Burying nonpolar surface is harder when charges sit beside it. The site on this SCP2 domain-containing protein from Rossellomorea combined helical leucines and aromatics with an arginine, a glutamate and a partly polar loop, and a nanobody had to accommodate them all. Every structure and outcome described here was computed, not measured.

Target sequence: MINHLETLIEQCRSKYHLQLLFPSNPFILDFQCEDQRYTISLSNKECKIVEDPMAHDPQFVIQGNEDMIACLLEGEELLSRMVENNQLDIKGGYRQLLFIESVLWLTRPVVKETVEI

Starting nanobody: QVQLQESGGGLVQAGGSLRLSCAASGSSKIFVDMDWDRQAPGKQRELVATITIIGITRYADSVKGRFTISRDNAKNTVYLQMNSLKPEDTAVYYCNAATLDDDGDFEDYWGQGTQVTVSS

The two are predicted to dock like this:
Amino acid sequence: MINHLETLIEQCRSKYHLQLLFPSNPFILDFQCEDQRYTISLSNKECKIVEDPMAHDPQFVIQGNEDMIACLLEGEELLSRMVENNQLDIKGGYRQLLFIESVLWLTRPVVKETVEI
Amino acid sequence: QVQLQESGGGLVQAGGSLRLSCAASGSSKIFVDMDWDRQAPGKQRELVATITIIGITRYADSVKGRFTISRDNAKNTVYLQMNSLKPEDTAVYYCNAATLDDDGDFEDYWGQGTQVTVSS
């Protein structure tokens, strides 16, 4: 879990075009997995994993088991698709879902194929 | 100031095609999603199609298979290709674009609308 979130944050920091989507005040995103809660903060100034999740109220929550959240963060499937298939639950608005789906897709660790077979 | 300008509406015979365009100007904003909505006389506005910055599309059941939404992010422009048009597609078509404000709340921008009339 934490390694996937570190990769996500690294991608958010490195992709300047992506930061043009981010608000000035942090957008707080929760991942809730059984008894574990992981919180990330996204802004055009700083992206980070939050050390004290209880200090922040999330604007969007993704709930699921560890395998399903890992599938999402590895870019194997779209957030909206996983929600439709009852693989994940969310709390938040439709537009927040679209925003987070776009962020997760654009930051996925999938390497583009450059070799033709 | 963000401004949305629709074009491509008009009168067409049933079975015909039209292509709507909507260009966003007046800002360097990146839009999370761009939509086409429509409102027929005496009816409520309905979502027709939506497309996100990553190219994910959704369609109303009534237009699925006949309409195609597309987007050129470099031009901040969204398109609606409407094929196999029916009289029930007659409506004012509105362009919408949405992005986050500084507080992480969504702002919507709307065009003035373009009339599409499909004669039987």
């Amino acid at each position: 879990m934490i390694n996937h979130l570190e990769t996500l944050i690294e991608q958010c920091r490195s992709k300047y075009h992506l930061q043009l989507l981010f608000p000035s005040n942090p957008f707080i995103l929760d991942f809730q997995c059984e008894d574990q809660r992981y919180t990330i903060s996204l802004s055009n100034k700083e992206c980070k994993i939050v050390e004290d999740p209880m200090a922040h109220d999330p604007q969007f929550v993704i709930q699921g088991n560890e395998d399903m959240i890992a599938c999402l963060l590895e870019g194997e499937e779209l957030l909206s698709r996983m929600v439709e298939n009852n693989q994940l639950d969310i709390k938040g608005g439709y537009r927040q879902l679209l925003f987070i789906e776009s962020v997760l897709w654009l930051t996925r660790p999938v390497v583009k194929e450059t070799v033709e077979i | 100031q963000v401004q949305l300008q629709e074009s491509g509406g008009g009168l067409v015979q049933a079975g015909g095609s039209l292509r709507l365009s909507c260009a966003a100007s007046g800002s360097s904003k990146i839009f999370v999603d761009m939509d086409w909505d429509r409102q027929a006389p005496g009816k409520q506005r309905e979502l027709v199609a939506t497309i996100t910055i990553i190219g994910i599309t959704r369609y109303a059941d009534s237009v699925k298979g006949r309409f195609t939404i597309s987007r050129d992010n470099a031009k901040n422009t969204v398109y609606l290709q409407m094929n196999s048009l029916k009289p029930e597609d007659t409506a004012v078509y509105y362009c919408n674009a949405a992005t986050l404000d500084d507080d992480g709340d969504f702002e919507d921008y709307w065009g003035q609308g373009t009339q599409v009339t499909v004669s039987s």

Residues are numbered sequentially along each chain, not by an antibody scheme. All mutations were in the binder, and each round began from the current lead, initially the starting nanobody.

## Round 1: I54K, R58D

With I54K and R58D in CDR2, the binder's hold was predicted to loosen drastically. No reliable pose emerged. Binder Ile54 had packed against target Glu101, Ser102, Trp105 and Leu106, while binder Arg58 had hydrogen-bonded to target Ser80. Burying a lysine or reversing the charge at 58 could each have been costly.

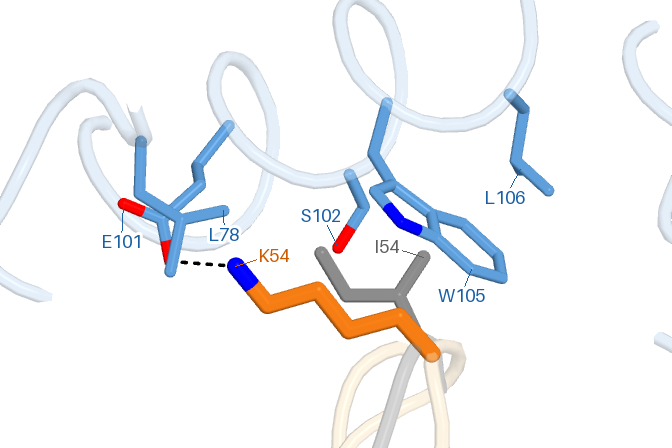
I54K near target Glu101, Ser102, Trp105 and Leu106, with the old side chain gray, the new one orange and target residues blue. Throughout, dashed lines are the polar contacts of just the one model drawn; the discussion ignores those that don't recur across predictions.

## Round 2: I56Y

For I56Y in CDR2, the prediction was impaired binding. Tyrosine rested on target Leu78 as isoleucine had, and binder Arg58 gained a salt bridge to target Glu84. These contacts did not explain the decline.

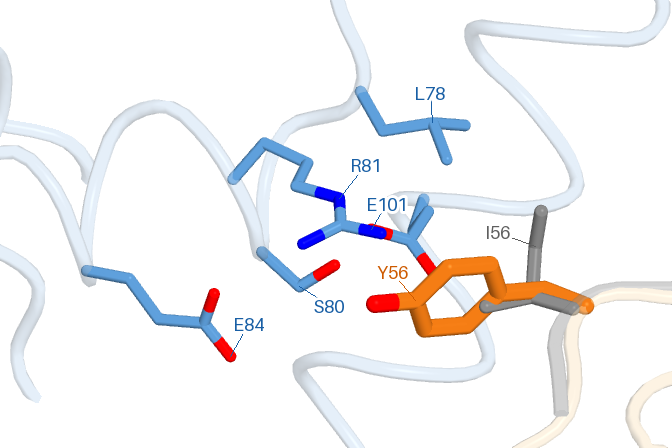
I56Y with target Leu78, Ser80, Glu84 and Glu101.

## Round 3: T50F, I54Q, L100V, D108E

Relative to the current lead, T50F, I54Q, L100V and D108E greatly weakened the modelled association. In CDR2, Phe50 reached target Leu98 while binder Thr52 lost it, and Gln54 hydrogen-bonded to target Ser102 but left Glu101. In CDR3, Val100 and Glu108 kept their predecessors' contacts, although binder Asp102 lost a backbone bond to target Ser24. No single cause could be identified.

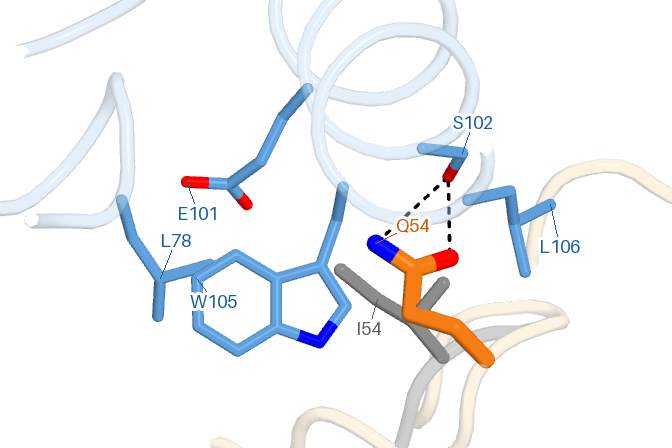
I54Q with target Glu101, Ser102, Trp105 and Leu106.

## Round 4: T52G, N96R, D102E, G104Y

When T52G in CDR2 accompanied N96R, D102E and G104Y in CDR3, the predicted grip slackened severely. The complex had no dependable arrangement. Previously, binder Thr52 had touched target Leu98, and binder Asn96 and Asp102 had hydrogen-bonded to target Arg95 and the Ser24–Asn25 loop, respectively. Lost packing or crowding by the larger residues was plausible but unresolved.

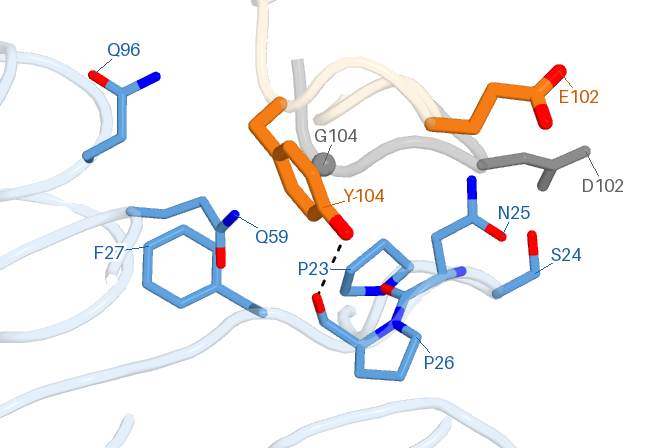
G104Y and D102E with target Pro23, Ser24, Asn25 and Phe27.

## Round 5: T52F

For T52F alone, the computed result was badly impaired binding. Again no credible pose was found. The space against target Leu98 that held the binder's small threonine probably could not admit a phenyl ring.

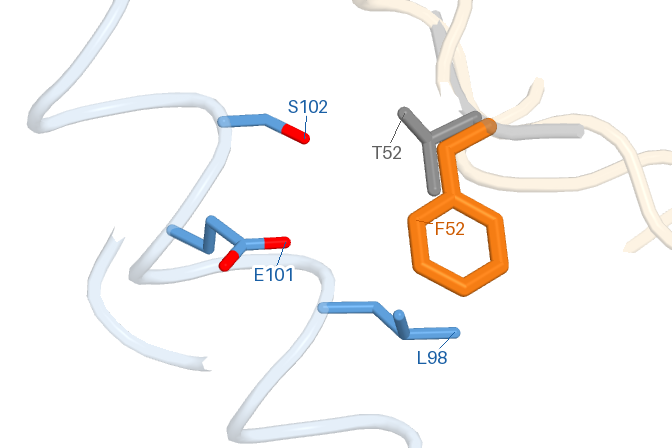
T52F with target Leu98, Glu101 and Ser102.

## Round 6: L100E, D102E, G104V, F106Y

Compared with the current lead, L100E, D102E, G104V and F106Y in CDR3 weakened the predicted association. Glu100 placed a carboxylate among target Pro23, Phe27 and Phe99, likely a poor environment for charge. Glu102 gave up the aspartate's hydrogen bonds to target Ser24 and Asn25, Val104 only grazed Asn25, and Tyr106 kept target Arg95 but lost Gln96 and Phe99. Their separate effects remained unknown.

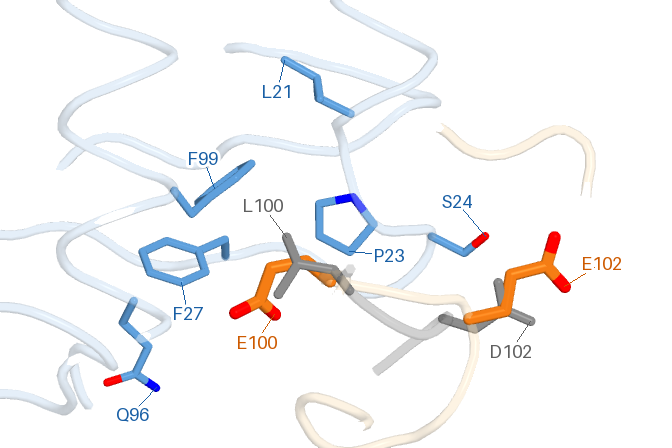
L100E and D102E with target Pro23, Ser24, Phe27 and Phe99.

## Round 7: D33G

With D33G in CDR1, the hold was expected to loosen. Aspartate had packed against target Arg95 and Leu98 and formed a salt bridge with the arginine; glycine scarcely reached it. Binder Ile30 and Val32 also lost nonpolar contacts, suggesting that removing the side chain unsettled CDR1.

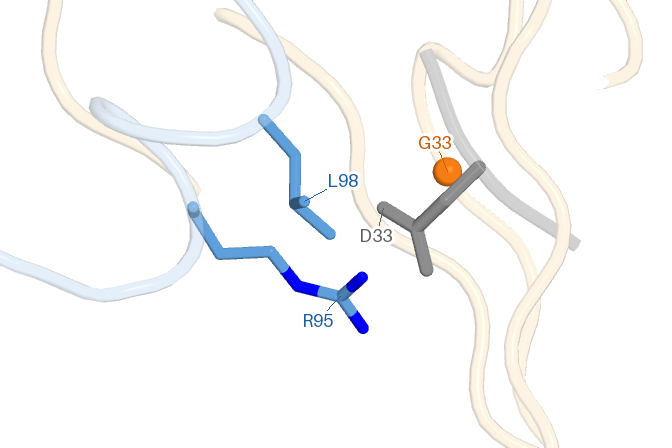
D33G with target Arg95 and Leu98.

## Round 8: I54M

Modelling I54M gave impaired binding. Methionine kept target Ser102 and Leu106 but lost Glu101 and Trp105, and binder Ile56 picking up the tryptophan evidently did not compensate. Since methionine is also nonpolar, isoleucine's branched shape appeared to matter.

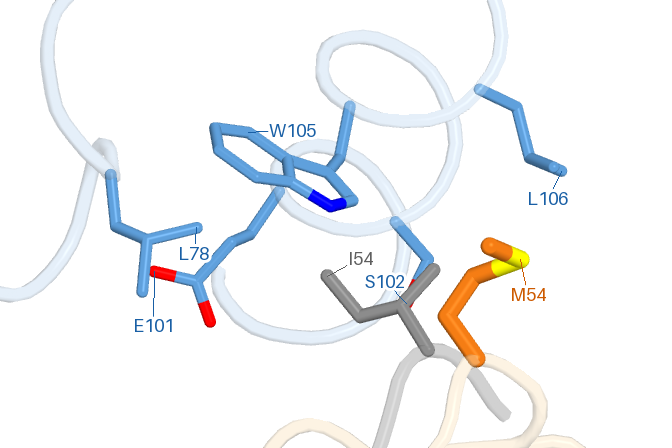
I54M with target Glu101, Ser102, Trp105 and Leu106.

## Round 9: G104V

Relative to the current lead, G104V strengthened the modelled association. Glycine had hardly touched the target, whereas valine packed against target Pro23, Asn25, Phe27 and Gln59, probably filling vacant space. It had not made these contacts in round 6, where its CDR3 neighbours also changed. G104V was carried forward.

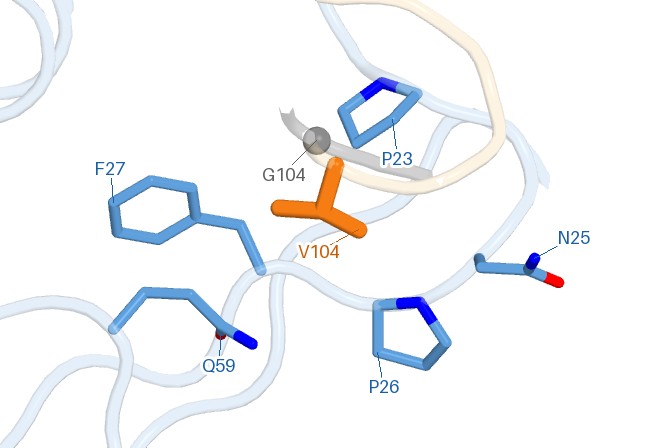
G104V with target Pro23, Asn25, Phe27 and Gln59.

## Round 10: K29R, I30L, I53V, D101N

Once K29R, I30L, I53V and D101N were present, the hold was predicted to tighten. In CDR1, Lys29 had bonded to the backbone of target Phe22; arginine, with more hydrogen-bond donors, also engaged that of Leu21. Binder Leu30 and Val53 both packed on target Leu21, which their predecessors in the current lead had not, while binder Asn101 stayed peripheral. Credit could not be divided, and all four were retained.

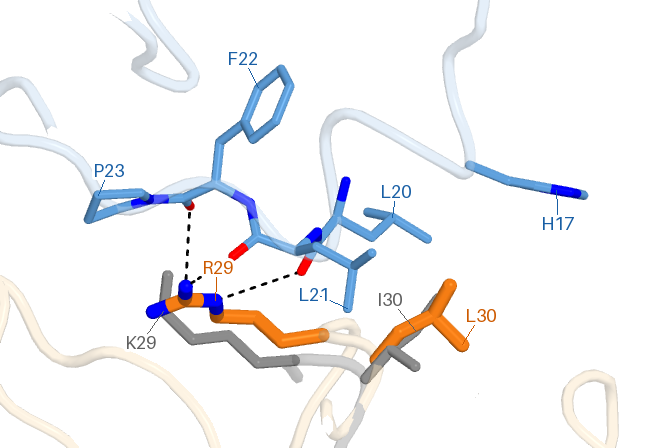
I30L and K29R with target Leu20, Leu21 and Phe22.

## Round 11: S28I, R29Q, L100A, D108L

For S28I, R29Q, L100A and D108L together, the model indicated impaired binding. Binder Ile28 remained as marginal as serine, and Gln29 lost the bonds to the target backbone. Binder Ala100 no longer reached target Phe27, and Leu108 forfeited the salt bridge to target Arg95. Any of these losses could have contributed.

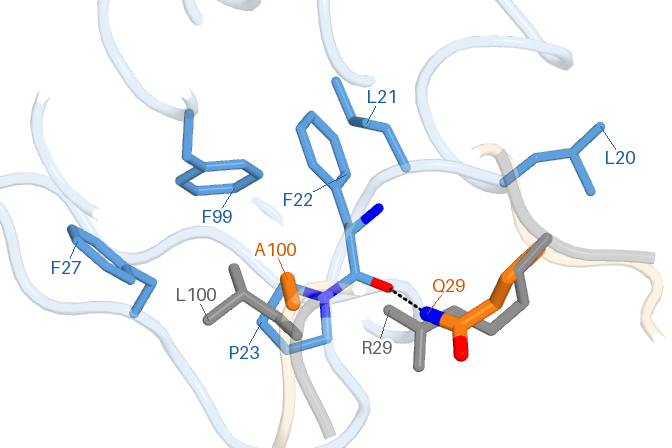
L100A and R29Q with target Leu21, Phe22, Pro23 and Phe27.

## Round 12: D33F, A98I

Against the current lead, D33F and A98I left the predicted association essentially unaltered. Binder Phe33 gave up the salt bridge but packed on target Arg95 and Leu98, while binder Ile98 lay against Arg95 as alanine had. Given the glycine result, packing may have substituted for charge at 33. Neither mutation was kept.

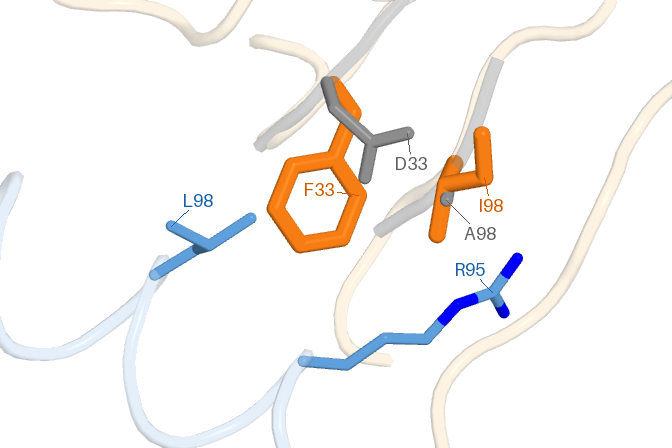
D33F and A98I with target Arg95 and Leu98.

## Round 13: I54Y, F106W

With I54Y and F106W, the computed grip loosened. Binder Tyr54 kept isoleucine's partners, added target Leu78 and hydrogen-bonded to target Glu101. However, binder Trp106 lost target Gln96, binder Asp33 lost target Arg95, and binder Thr52 lost target Leu98. The larger rings may have displaced neighbouring contacts.

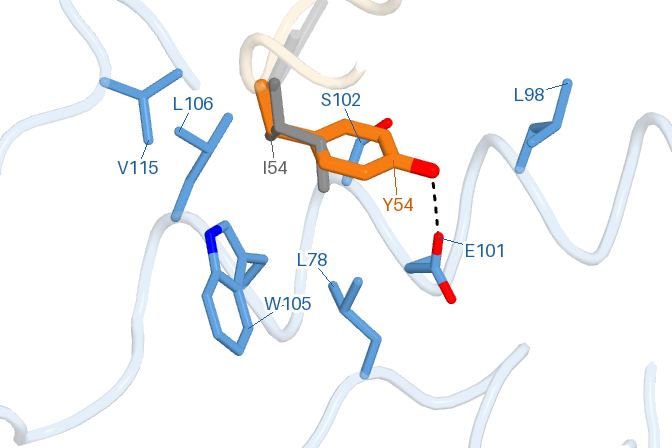
I54Y with target Leu78, Glu101, Trp105 and Leu106.

## Round 14: L30F, N101K

The prediction for L30F and N101K was poorer binding. Binder Phe30 preserved leucine's contacts and added target His17, and binder Lys101, like asparagine, only brushed target Pro23. Binder Val104 slipped off target Asn25, but the contacts offered no clear explanation.

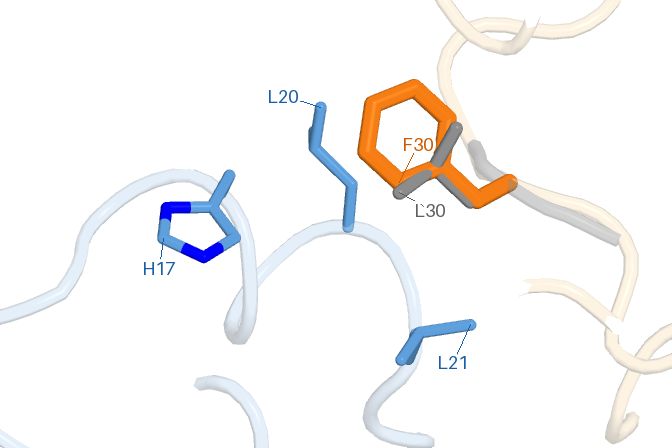
L30F with target His17, Leu20 and Leu21.

## Round 15: R58K, T99R

Relative to the current lead, R58K and T99R strengthened the computed association. Binder Arg58 had by then been hydrogen-bonding to target Tyr94, and lysine did the same. Neither threonine nor arginine at binder position 99 touched the target consistently. The gain was unexplained by contacts, and both mutations were carried forward.

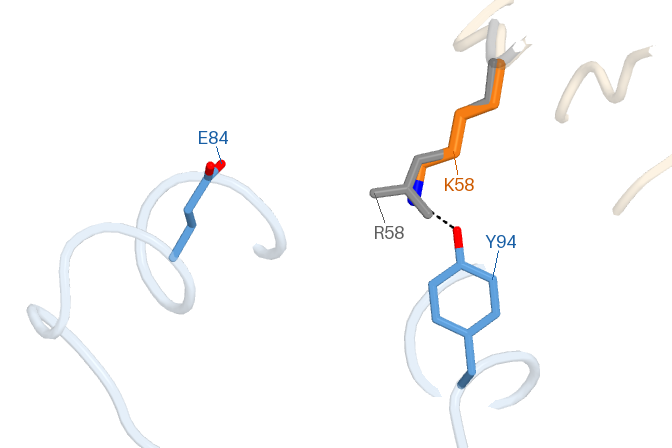
R58K with target Glu84 and Tyr94.

## Round 16: N96K

With N96K in CDR3, the predicted hold stayed about the same. Asparagine had only skimmed target Arg95; lysine put a like charge nearby, and binder Asp33 and Ala98 stopped packing on that arginine. Nearby binder acids may have softened the repulsion. The mutation was not adopted.

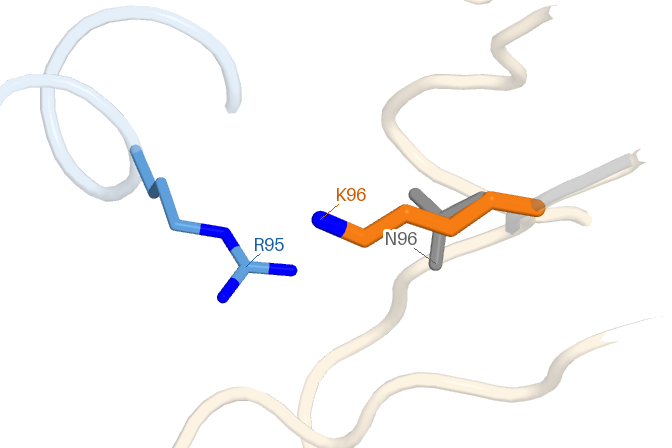
N96K with target Arg95.

## Round 17: L30I, V53I

Modelling the reversions L30I and V53I gave impaired binding. Binder Ile53 still touched target Leu21, but binder Ile30 lost it, and binder Arg29 lost its bond to that residue's backbone. Leucine's shape at 30 probably suited this spot better, though neither reversion was tested alone.

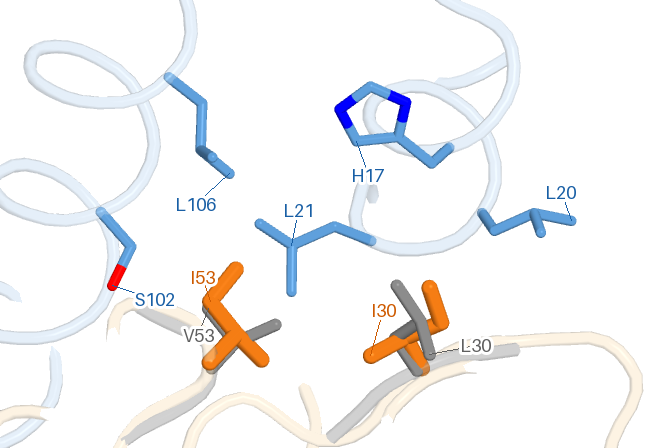
L30I and V53I with target Leu20, Leu21 and Leu106.

## Round 18: D33Q, I56R

Compared with the current lead, D33Q and I56R made little difference to the modelled association. Binder Gln33 largely withdrew from target Arg95 and Leu98. Binder Arg56 kept target Leu78 and added a hydrogen bond to Ser80 and a salt bridge to Glu101. Gain and loss may have cancelled, and the pair was not kept.

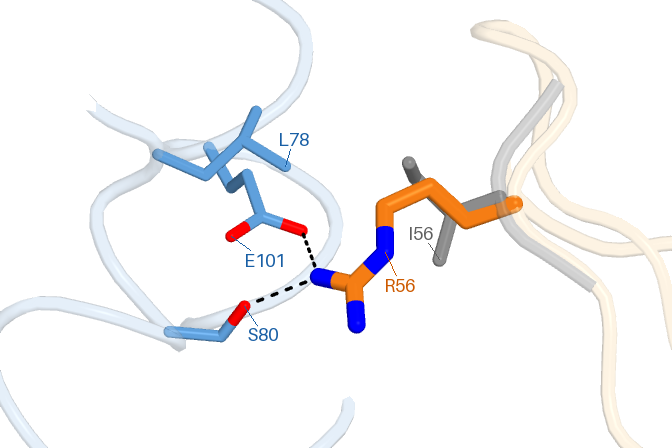
I56R with target Leu78, Ser80 and Glu101.

## Round 19: V32F, L100A

With V32F and L100A, the hold was predicted to loosen sharply. Binder Phe32 added target Arg95 to valine's partners, Leu98 and Phe99, but binder Arg29 lost its bonds to the backbone of target Leu20 and Leu21. Binder Ala100 again fell short of target Phe27. The ring may have pushed CDR1 outward while alanine left a gap.

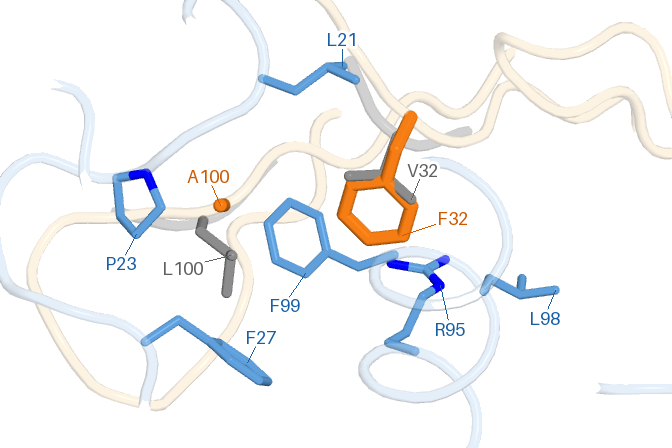
V32F and L100A with target Pro23, Phe27, Leu98 and Phe99.

## The resulting design

The best design came from round 15 and carried K29R, I30L, I53V, R58K, T99R, D101N and G104V. It was predicted to bind far better than the starting nanobody, with a confidently modelled interface.

Final nanobody: QVQLQESGGGLVQAGGSLRLSCAASGSSRLFVDMDWDRQAPGKQRELVATITVIGITKYADSVKGRFTISRDNAKNTVYLQMNSLKPEDTAVYYCNAARLNDDVDFEDYWGQGTQVTVSS

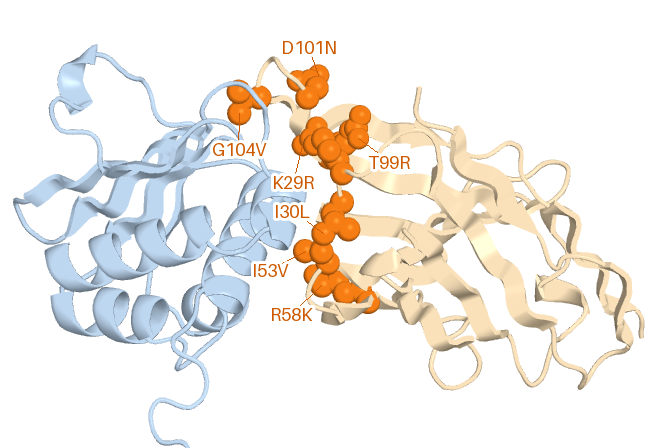
The whole final complex, with the target pale blue, the binder pale orange and side chains that differ from the start as orange spheres.

## What the target asked of a binder

The predictions favored compact aliphatic side chains on the target's nonpolar patches: binder Leu30 and Val53 on target Leu21, binder Val32 on target Leu98 and Phe99, and binder Ile54 against target Trp105 and Leu106. In CDR3, they favored Leu100 and Val104 around target Pro23 and Phe27. Single mutations directly supported Val104 and Ile54, along with the small Thr52, and isoleucine over tyrosine at 56; evidence for the others was less direct.

Around that core, the favored design used binder Arg29 to bond to the backbone of target Leu20 through Phe22, binder Asp102 for target Ser24 and Asn25, and binder Lys58 for target Tyr94. Target Arg95 was met by the binder acids Asp33 and Asp108 and by packing from Ala98 and Phe106. The charge at 33 was replaceable alongside other changes, although glycine there was disfavored.

The predictions argued against an aromatic ring at binder position 52 and, less conclusively, at 30, 32 and 54. Every design that shortened or charged Leu100, or lengthened Asp102, also fared worse, always with other mutations present. Added contacts often brought no predicted benefit, especially when established ones nearby were lost.